Designing a minibinder against the RayT transposase

How does a small protein cover a greasy surface while also satisfying the charges around it? That was the problem posed by a helical site on RayT, the REP element-mobilizing transposase from Clostridium, where methionines and tyrosine lay among arginines, lysine and acidic residues. All structures here were predicted, and every verdict on binding was computed from them rather than measured.

Target sequence: MPTKRRVWFPGCMYHITARGNHQEDIFKSIADFNMYLRMMKECLNYYEDCSYEVISYCLMKNHVHILVRAGKKEIGGFIRRLHSMYAMYFNSKYDSTGHLYQGRYYSEVIMDVGQLMEVSRYIHLNPVRAKIVKLPQQYKFSSYNMYIGNEEENIVDTSMILGYFPEEEKAEKKKERYRYFVEKAMEVS

Starting minibinder, 64 residues: MNKEELAEVQAEIYRIALEKGIKTKKEVKEYYEEVREKYIRMGVTPDELHEIFLWVLVMIMFNQ

Predicted complex (target, then binder):
Amino acid sequence: MPTKRRVWFPGCMYHITARGNHQEDIFKSIADFNMYLRMMKECLNYYEDCSYEVISYCLMKNHVHILVRAGKKEIGGFIRRLHSMYAMYFNSKYDSTGHLYQGRYYSEVIMDVGQLMEVSRYIHLNPVRAKIVKLPQQYKFSSYNMYIGNEEENIVDTSMILGYFPEEEKAEKKKERYRYFVEKAMEVS
Amino acid sequence: MNKEELAEVQAEIYRIALEKGIKTKKEVKEYYEEVREKYIRMGVTPDELHEIFLWVLVMIMFNQ
Repeated sequence: MPTKRRVWFPGCMYHITARGNHQEDIFKSIADFNMYLRMMKECLNYYEDCSYEVISYCLMKNHVHILVRAGKKEIGGFIRRLHSMYAMYFNSKYDSTGHLYQGRYYSEVIMDVGQLMEVSRYIHLNPVRAKIVKLPQQYKFSSYNMYIGNEEENIVDTSMILGYFPEEEKAEKKKERYRYFVEKAMEVS
Repeated sequence: MNKEELAEVQAEIYRIALEKGIKTKKEVKEYYEEVREKYIRMGVTPDELHEIFLWVLVMIMFNQ
């Protein structure tokens, strides 16, 4: 049977999630998290003609969240390459066999800017909601610190999210507004 | 070894692997055994070197 096709068009955005088989850890050491991020950057370089953009991410021990924008091609090739490369690394390192991930990754199309903002907040708060850290900036394997100015942008492009705030504001102020937007949601729970 | 030095070592290992025409997992493993002691004497830890060779393996297999 043919696989169902994902809704796609140039510039559409997705919330991607993938988890370990049987909810097992897919990252067992700090080096593993860093390797996944290096492979993500390598995939962006490999597909540079496709203009994919990683908007945000959070790597949890047994699952990942990625907010990604498709460019000239649908994003399946990018995600499959990334996860196949990391699975080869993981299986070689730990002498594992079989599927690292539980089936295909899940994808959800981002329909509008409100959803984009909410999903980015959800992704960056995941380590807080999982009780791994008390504050989102304390988690090293998410994009949050790049958004609030604690780290230089590396893999992510922050302009789509920060562009939600008034155009005339300086970059520093937009980062302060984003920080407030994310961290005020901690008080609601 | 610091981050910049490890990046130079990784680039060297990958470059030489490509120059040698290394294309299979077996060939990567043989190359690792050939040079392991050299890099350990240079100050690369066994764990660091293992991570470098895992990266090189994946790059070789996926960039053919």

The binder worked mainly through its third helix. Its Leu54, Trp55, Val58, Met59, Met61 and Phe62 covered a patch built around the target's Met35, Met39, Met85, Met88 and Tyr89. At the edges, binder Glu51 paired with target Lys93, while binder Gln10 and Asn63 hydrogen-bonded to target Arg38 and Arg81, respectively. Mutations below are all in the binder, and each variant was made from the incumbent, the best design up to that point.

With E51F, F62V and N63L, the binder ranked far below the starting design in predicted binding. No reliable pose emerged. The new side chains could not reproduce Glu51's salt bridge to the target's Lys93 or Asn63's hydrogen bond to Arg81, and valine offered less surface than Phe62 had laid on Ser84, Met85 and Met88. Any of these might have mattered.

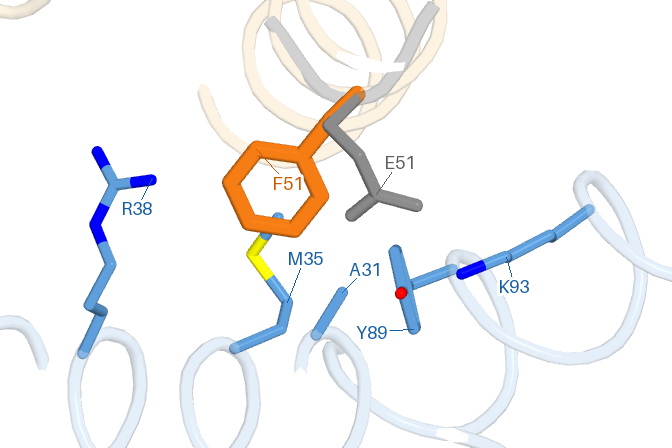
E51F near target Tyr89 and Lys93, overlaid on the earlier pose, with the old side chain gray, the new one orange and target residues blue. Dashes in these pictures mark polar contacts in a single prediction; the discussion ignores those that don't recur across predictions.

The modelled interaction with the target was essentially unaffected by K25P, E51D and F62M. Pro25 gave up a glancing contact with the target's Ser92. Asp51 kept the Lys93 salt bridge and touched Met35 instead of Tyr89, while Met62 lay against Arg81, Ser84 and Met85 but let go of Met88. The starting design stayed.

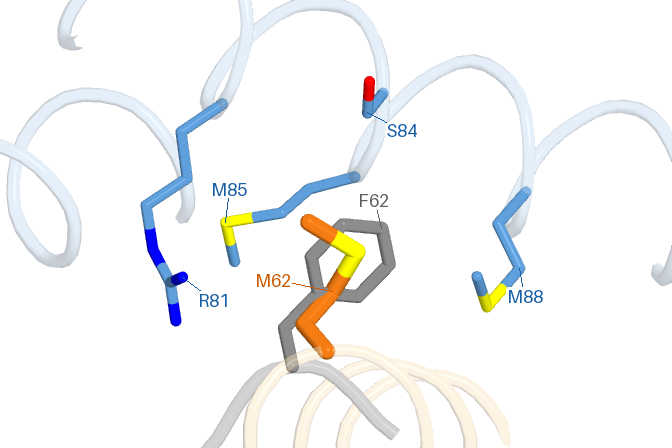
F62M beside target Arg81, Ser84, Met85 and Met88.

Bearing L54M, M59A and F62M, the binder was predicted to bind far less strongly. It could not be placed with confidence. Since Met62 had just been tolerated, suspicion fell on replacing Leu54, which had nestled against the target's Tyr89, Ser92 and Lys93, or on trimming Met59, which had reached Glu42 and Met85.

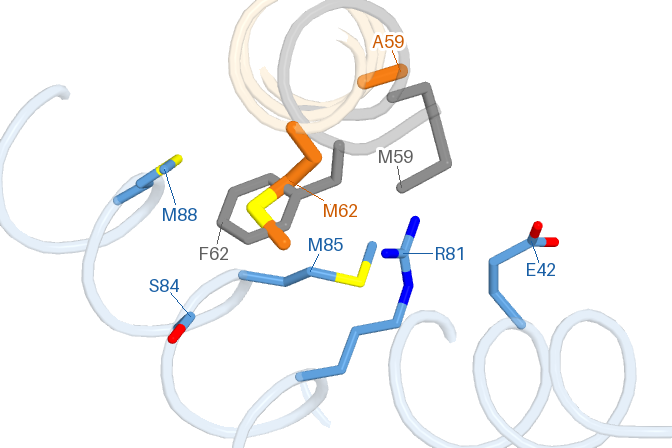
F62M and M59A with target Glu42, Arg81, Met85 and Met88.

Following H50F, L54F and L57I, the binder was expected to bind much less tightly. Again the pose was uncertain. His50 had made no lasting contact and Leu57 had only grazed the target's Met88 and Ser92, so a poor fit of the bulky ring at position 54 seemed the likeliest cause.

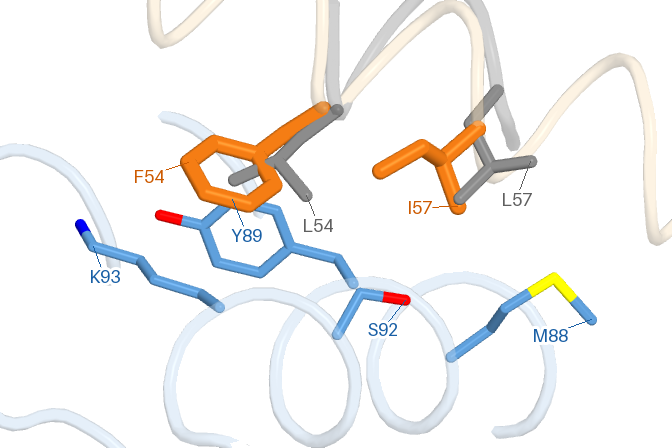
L54F and L57I facing target Met88, Tyr89, Ser92 and Lys93.

Swapping in E51Q, L54M and L57I gave a much weaker predicted binder. No dependable model of the complex resulted. Glutamine preserved Glu51's size but removed the charge that had paired with the target's Lys93, and the neighbouring Leu54 contact was altered too, so the effects could not be separated.

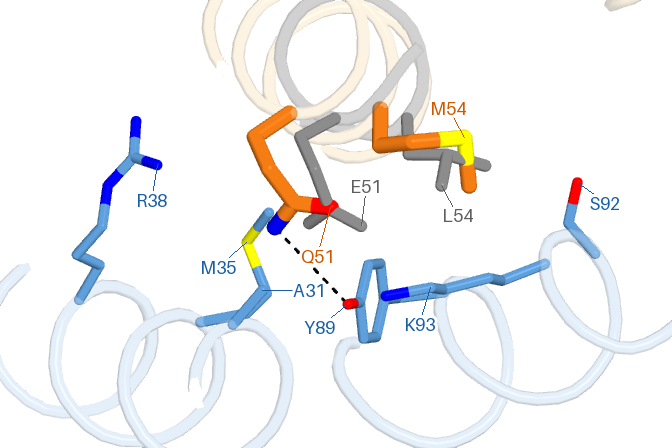
E51Q and L54M around target Met35, Tyr89, Ser92 and Lys93.

L57R and N63I left the computed hold on the target far looser. With no trustworthy pose, I could only infer why: arginine brought a charge near the target's Met88, and isoleucine could not make Asn63's hydrogen bond to Arg81.

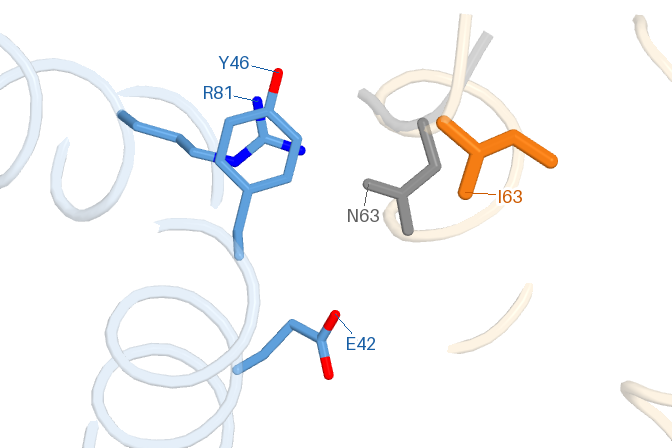
N63I near target Glu42, Tyr46 and Arg81.

With H50L and F62M, the binder likely ranked above the incumbent, and both mutations were carried forward. Met62 again settled on the target's Arg81, Ser84 and Met85, without Phe62's Met88 contact or backbone hydrogen bond to Arg81, and binder Met59 slipped off Met85. Leu50, like the histidine, made no steady contact. The contacts did not explain the gain, though leucine might have stabilized the helix.

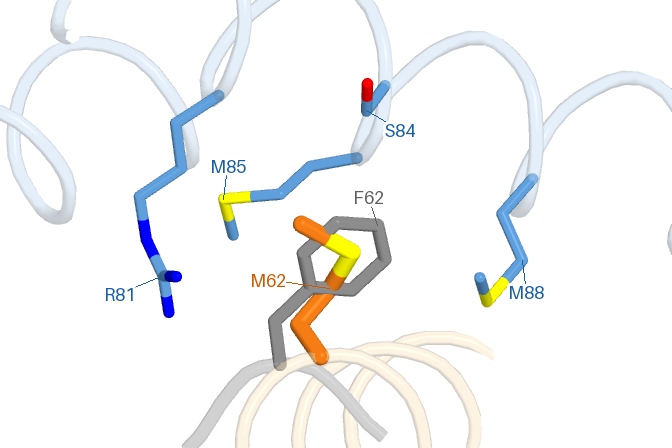
F62M against target Arg81, Ser84, Met85 and Met88.

The predicted interaction suffered when E51D and M62K were introduced. Asp51 retained the salt bridge to the target's Lys93 but lost Ala31 and Tyr89. Lys62 hydrogen-bonded to Ser84 and, through a backbone bond, to Arg81, yet it set a positive charge beside that arginine, which plausibly outweighed the new bonds.

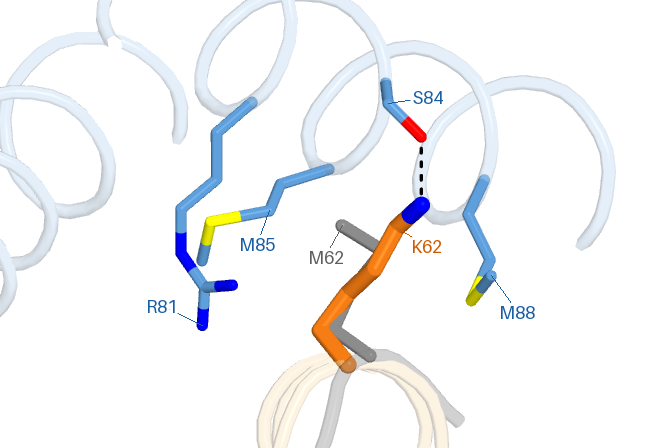
M62K with target Arg81, Ser84, Met85 and Met88.

Bearing K25S and E51M, the binder bound less strongly in the prediction. Ser25 lost the light touch on the target's Ser92. Met51 rested on Ala31, Met35 and Tyr89 but could neither pair with Lys93 nor hydrogen-bond to Tyr89, suggesting that nonpolar contact was a poor exchange for the acid.

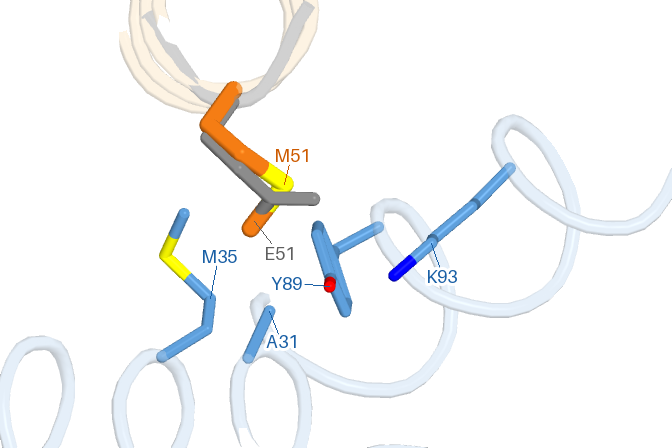
E51M among target Ala31, Met35, Tyr89 and Lys93.

Following E51I and N63D, the binder was expected to bind far less tightly. It had no convincing pose. An aspartate might have suited the target's Arg81 in principle, but any such benefit failed to show in a variant that had also given up the Lys93 salt bridge.

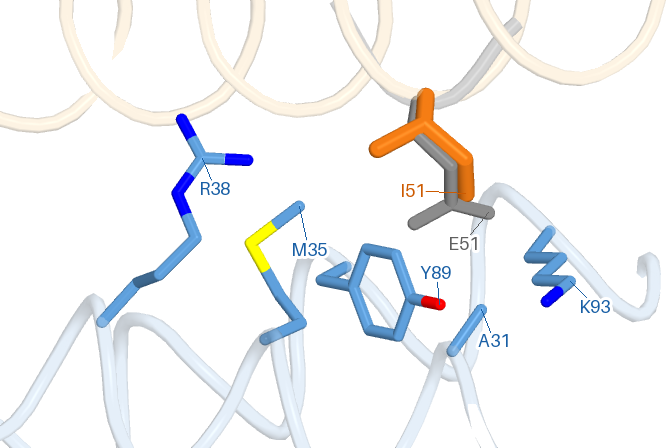
E51I near target Ala31, Met35, Tyr89 and Lys93.

Swapping in Q10E, E51D and M59R produced a stronger predicted binder, which became the incumbent. Glu10 turned a hydrogen bond with the target's Arg38 into a salt bridge. Asp51 kept its pairing with Lys93 and, while giving up Ala31 and Tyr89, no longer sat close to the like-charged Asp32. Arg59 lost the methionine's contact with Glu42 and formed no salt bridge in its place. Better charge matching at positions 10 and 51 was a reasonable explanation, though neither was tested alone.

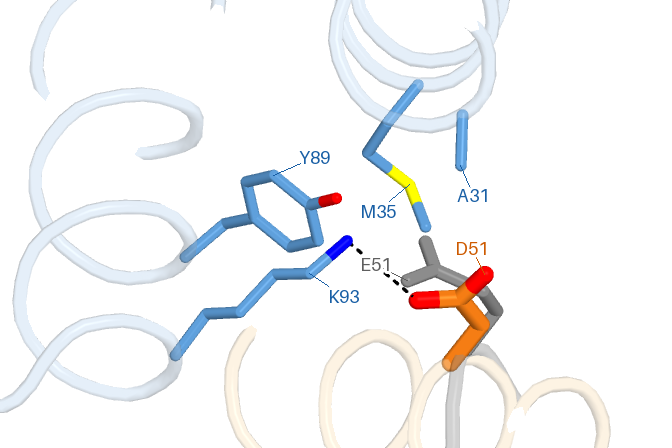
E51D with target Ala31, Met35, Tyr89 and Lys93.

R59M and M61I left the modelled hold tighter still, and both were kept. The restored Met59 lay against the target's Glu42 again. Ile61 covered Met88 as the methionine had, and binder Met62 now reached Met88 as well, so the gain may have come from more complete packing.

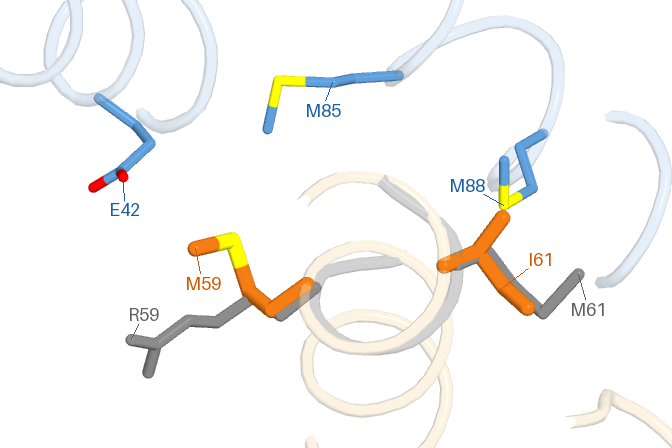
R59M and M61I facing target Glu42, Met85 and Met88.

With D51E, L54P and M62Y, the binder fell far below the incumbent in predicted binding. The contacts hardly showed why. Glu51 still paired with the target's Lys93, Pro54 kept the leucine's partners, and Tyr62 added hydrogen bonds to Arg81 and Ser84, although binder Met59 left Glu42. Proline within a helix removes a backbone hydrogen bond, which made it my main suspect.

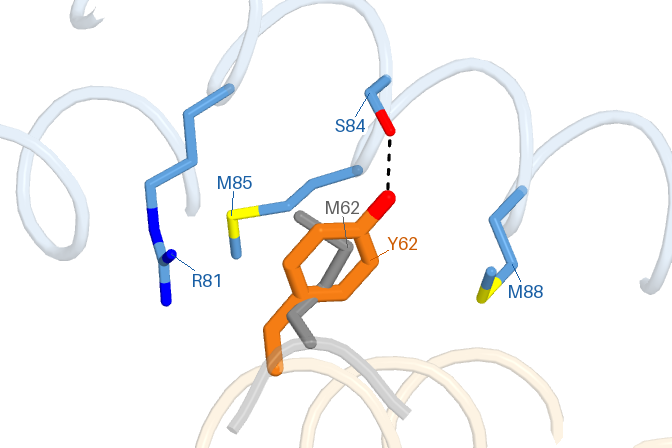
M62Y beside target Arg81, Ser84, Met85 and Met88.

The computed interaction was about the same after K20R and I61M, so the incumbent stood. Neither residue at position 20 engaged the target steadily. Met61 still covered the target's Met88, though binder Met62 lost it. This hinted that the preceding gain owed more to Met59 than to Ile61.

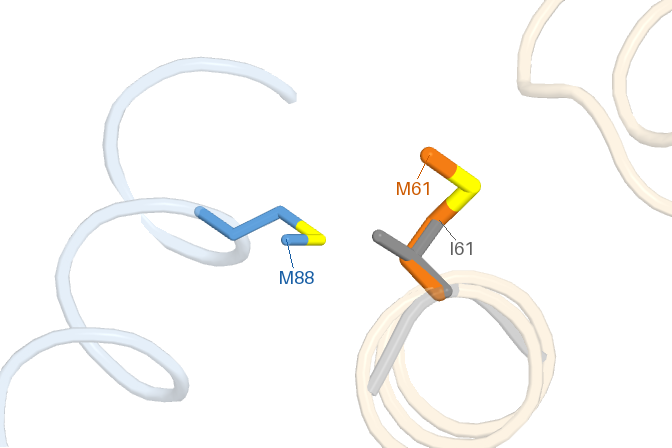
I61M next to target Met88.

Bearing K25D and L54V, the binder was predicted to bind much less strongly. Asp25 lost the hydrogen bond that Lys25 made to the target's Ser92 in the incumbent, and the shorter Val54 touched Tyr89 and Ser92 but no longer Lys93. Both changes loosened the same corner of the site, and a new backbone hydrogen bond between binder Met62 and target Arg81 evidently did not compensate.

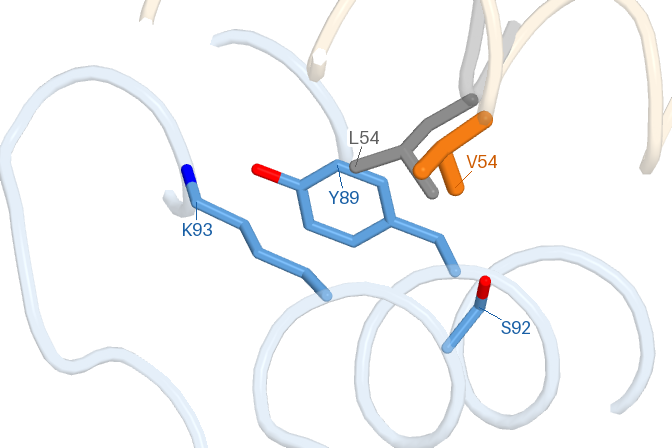
L54V facing target Tyr89, Ser92 and Lys93.

Following W55F and M59L, the binder was expected to bind less tightly. Trp55 had spanned the target's Met35, Arg38, Met39 and Glu42, whereas Phe55 fell short of Glu42. Leu59 preserved the methionine's Glu42 contact, so the smaller ring was the more visible deficit.

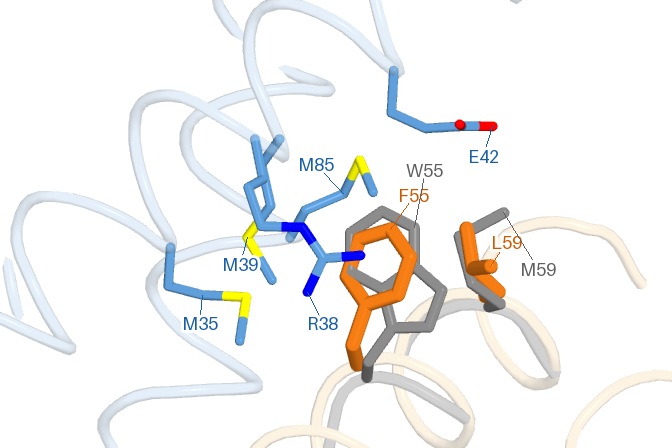
W55F and M59L with target Met35, Arg38, Met39 and Glu42.

Swapping in D51P and I61N gave a weaker predicted binder. Pro51 merely brushed the target's Met35, with no salt bridge to Lys93. Asn61 put a polar amide against Met88, and binder Met62 lost that residue, although Trp55 gained Met85. Both the missing charge and the poorer nonpolar match probably contributed.

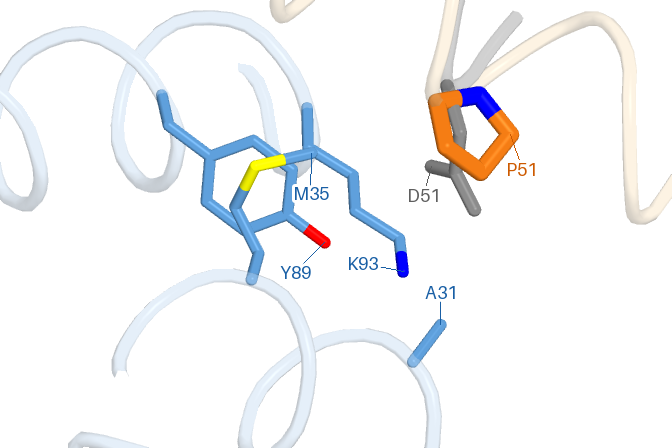
D51P near target Ala31, Met35, Tyr89 and Lys93.

The best design overall was the variant made by R59M and M61I. It differed from the start by Q10E, H50L, E51D, M61I and F62M, ranked far above it in predicted binding, and had a confidently modelled interface.

Final sequence: MNKEELAEVEAEIYRIALEKGIKTKKEVKEYYEEVREKYIRMGVTPDELLDIFLWVLVMIIMNQ

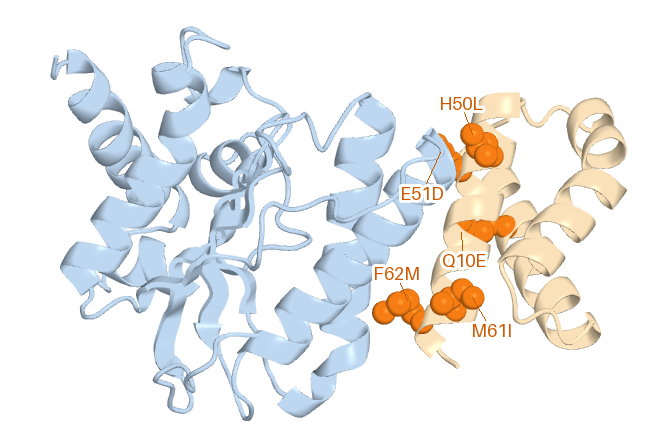
The final complex, with the target pale blue, the binder pale orange and side chains that differ from the start as orange spheres.

For this target, the predictions favored a nonpolar helical face flanked by acids. At the centre, that meant binder Leu54 against target Tyr89, Ser92 and Lys93, the broad Trp55 ring across Met35, Arg38, Met39 and Glu42, and Val58, never varied, on Met39, Met85, Met88 and Tyr89. Methionine suited position 59 beside Glu42, isoleucine or methionine suited 61 over Met88, and methionine suited 62 along Arg81, Ser84, Met85 and Met88. At the rim, they favored acids at binder positions 10 and 51 for target Arg38 and Lys93, with Asn63 and Lys25 hydrogen-bonding to Arg81 and Ser92.

Every variant that replaced Leu54 or Asn63, or removed the acid at 51, was predicted to bind worse, as were those with lysine at 62, asparagine at 61 or a smaller ring at 55. Because mutations always came in groups, these are patterns to avoid rather than proven individual effects.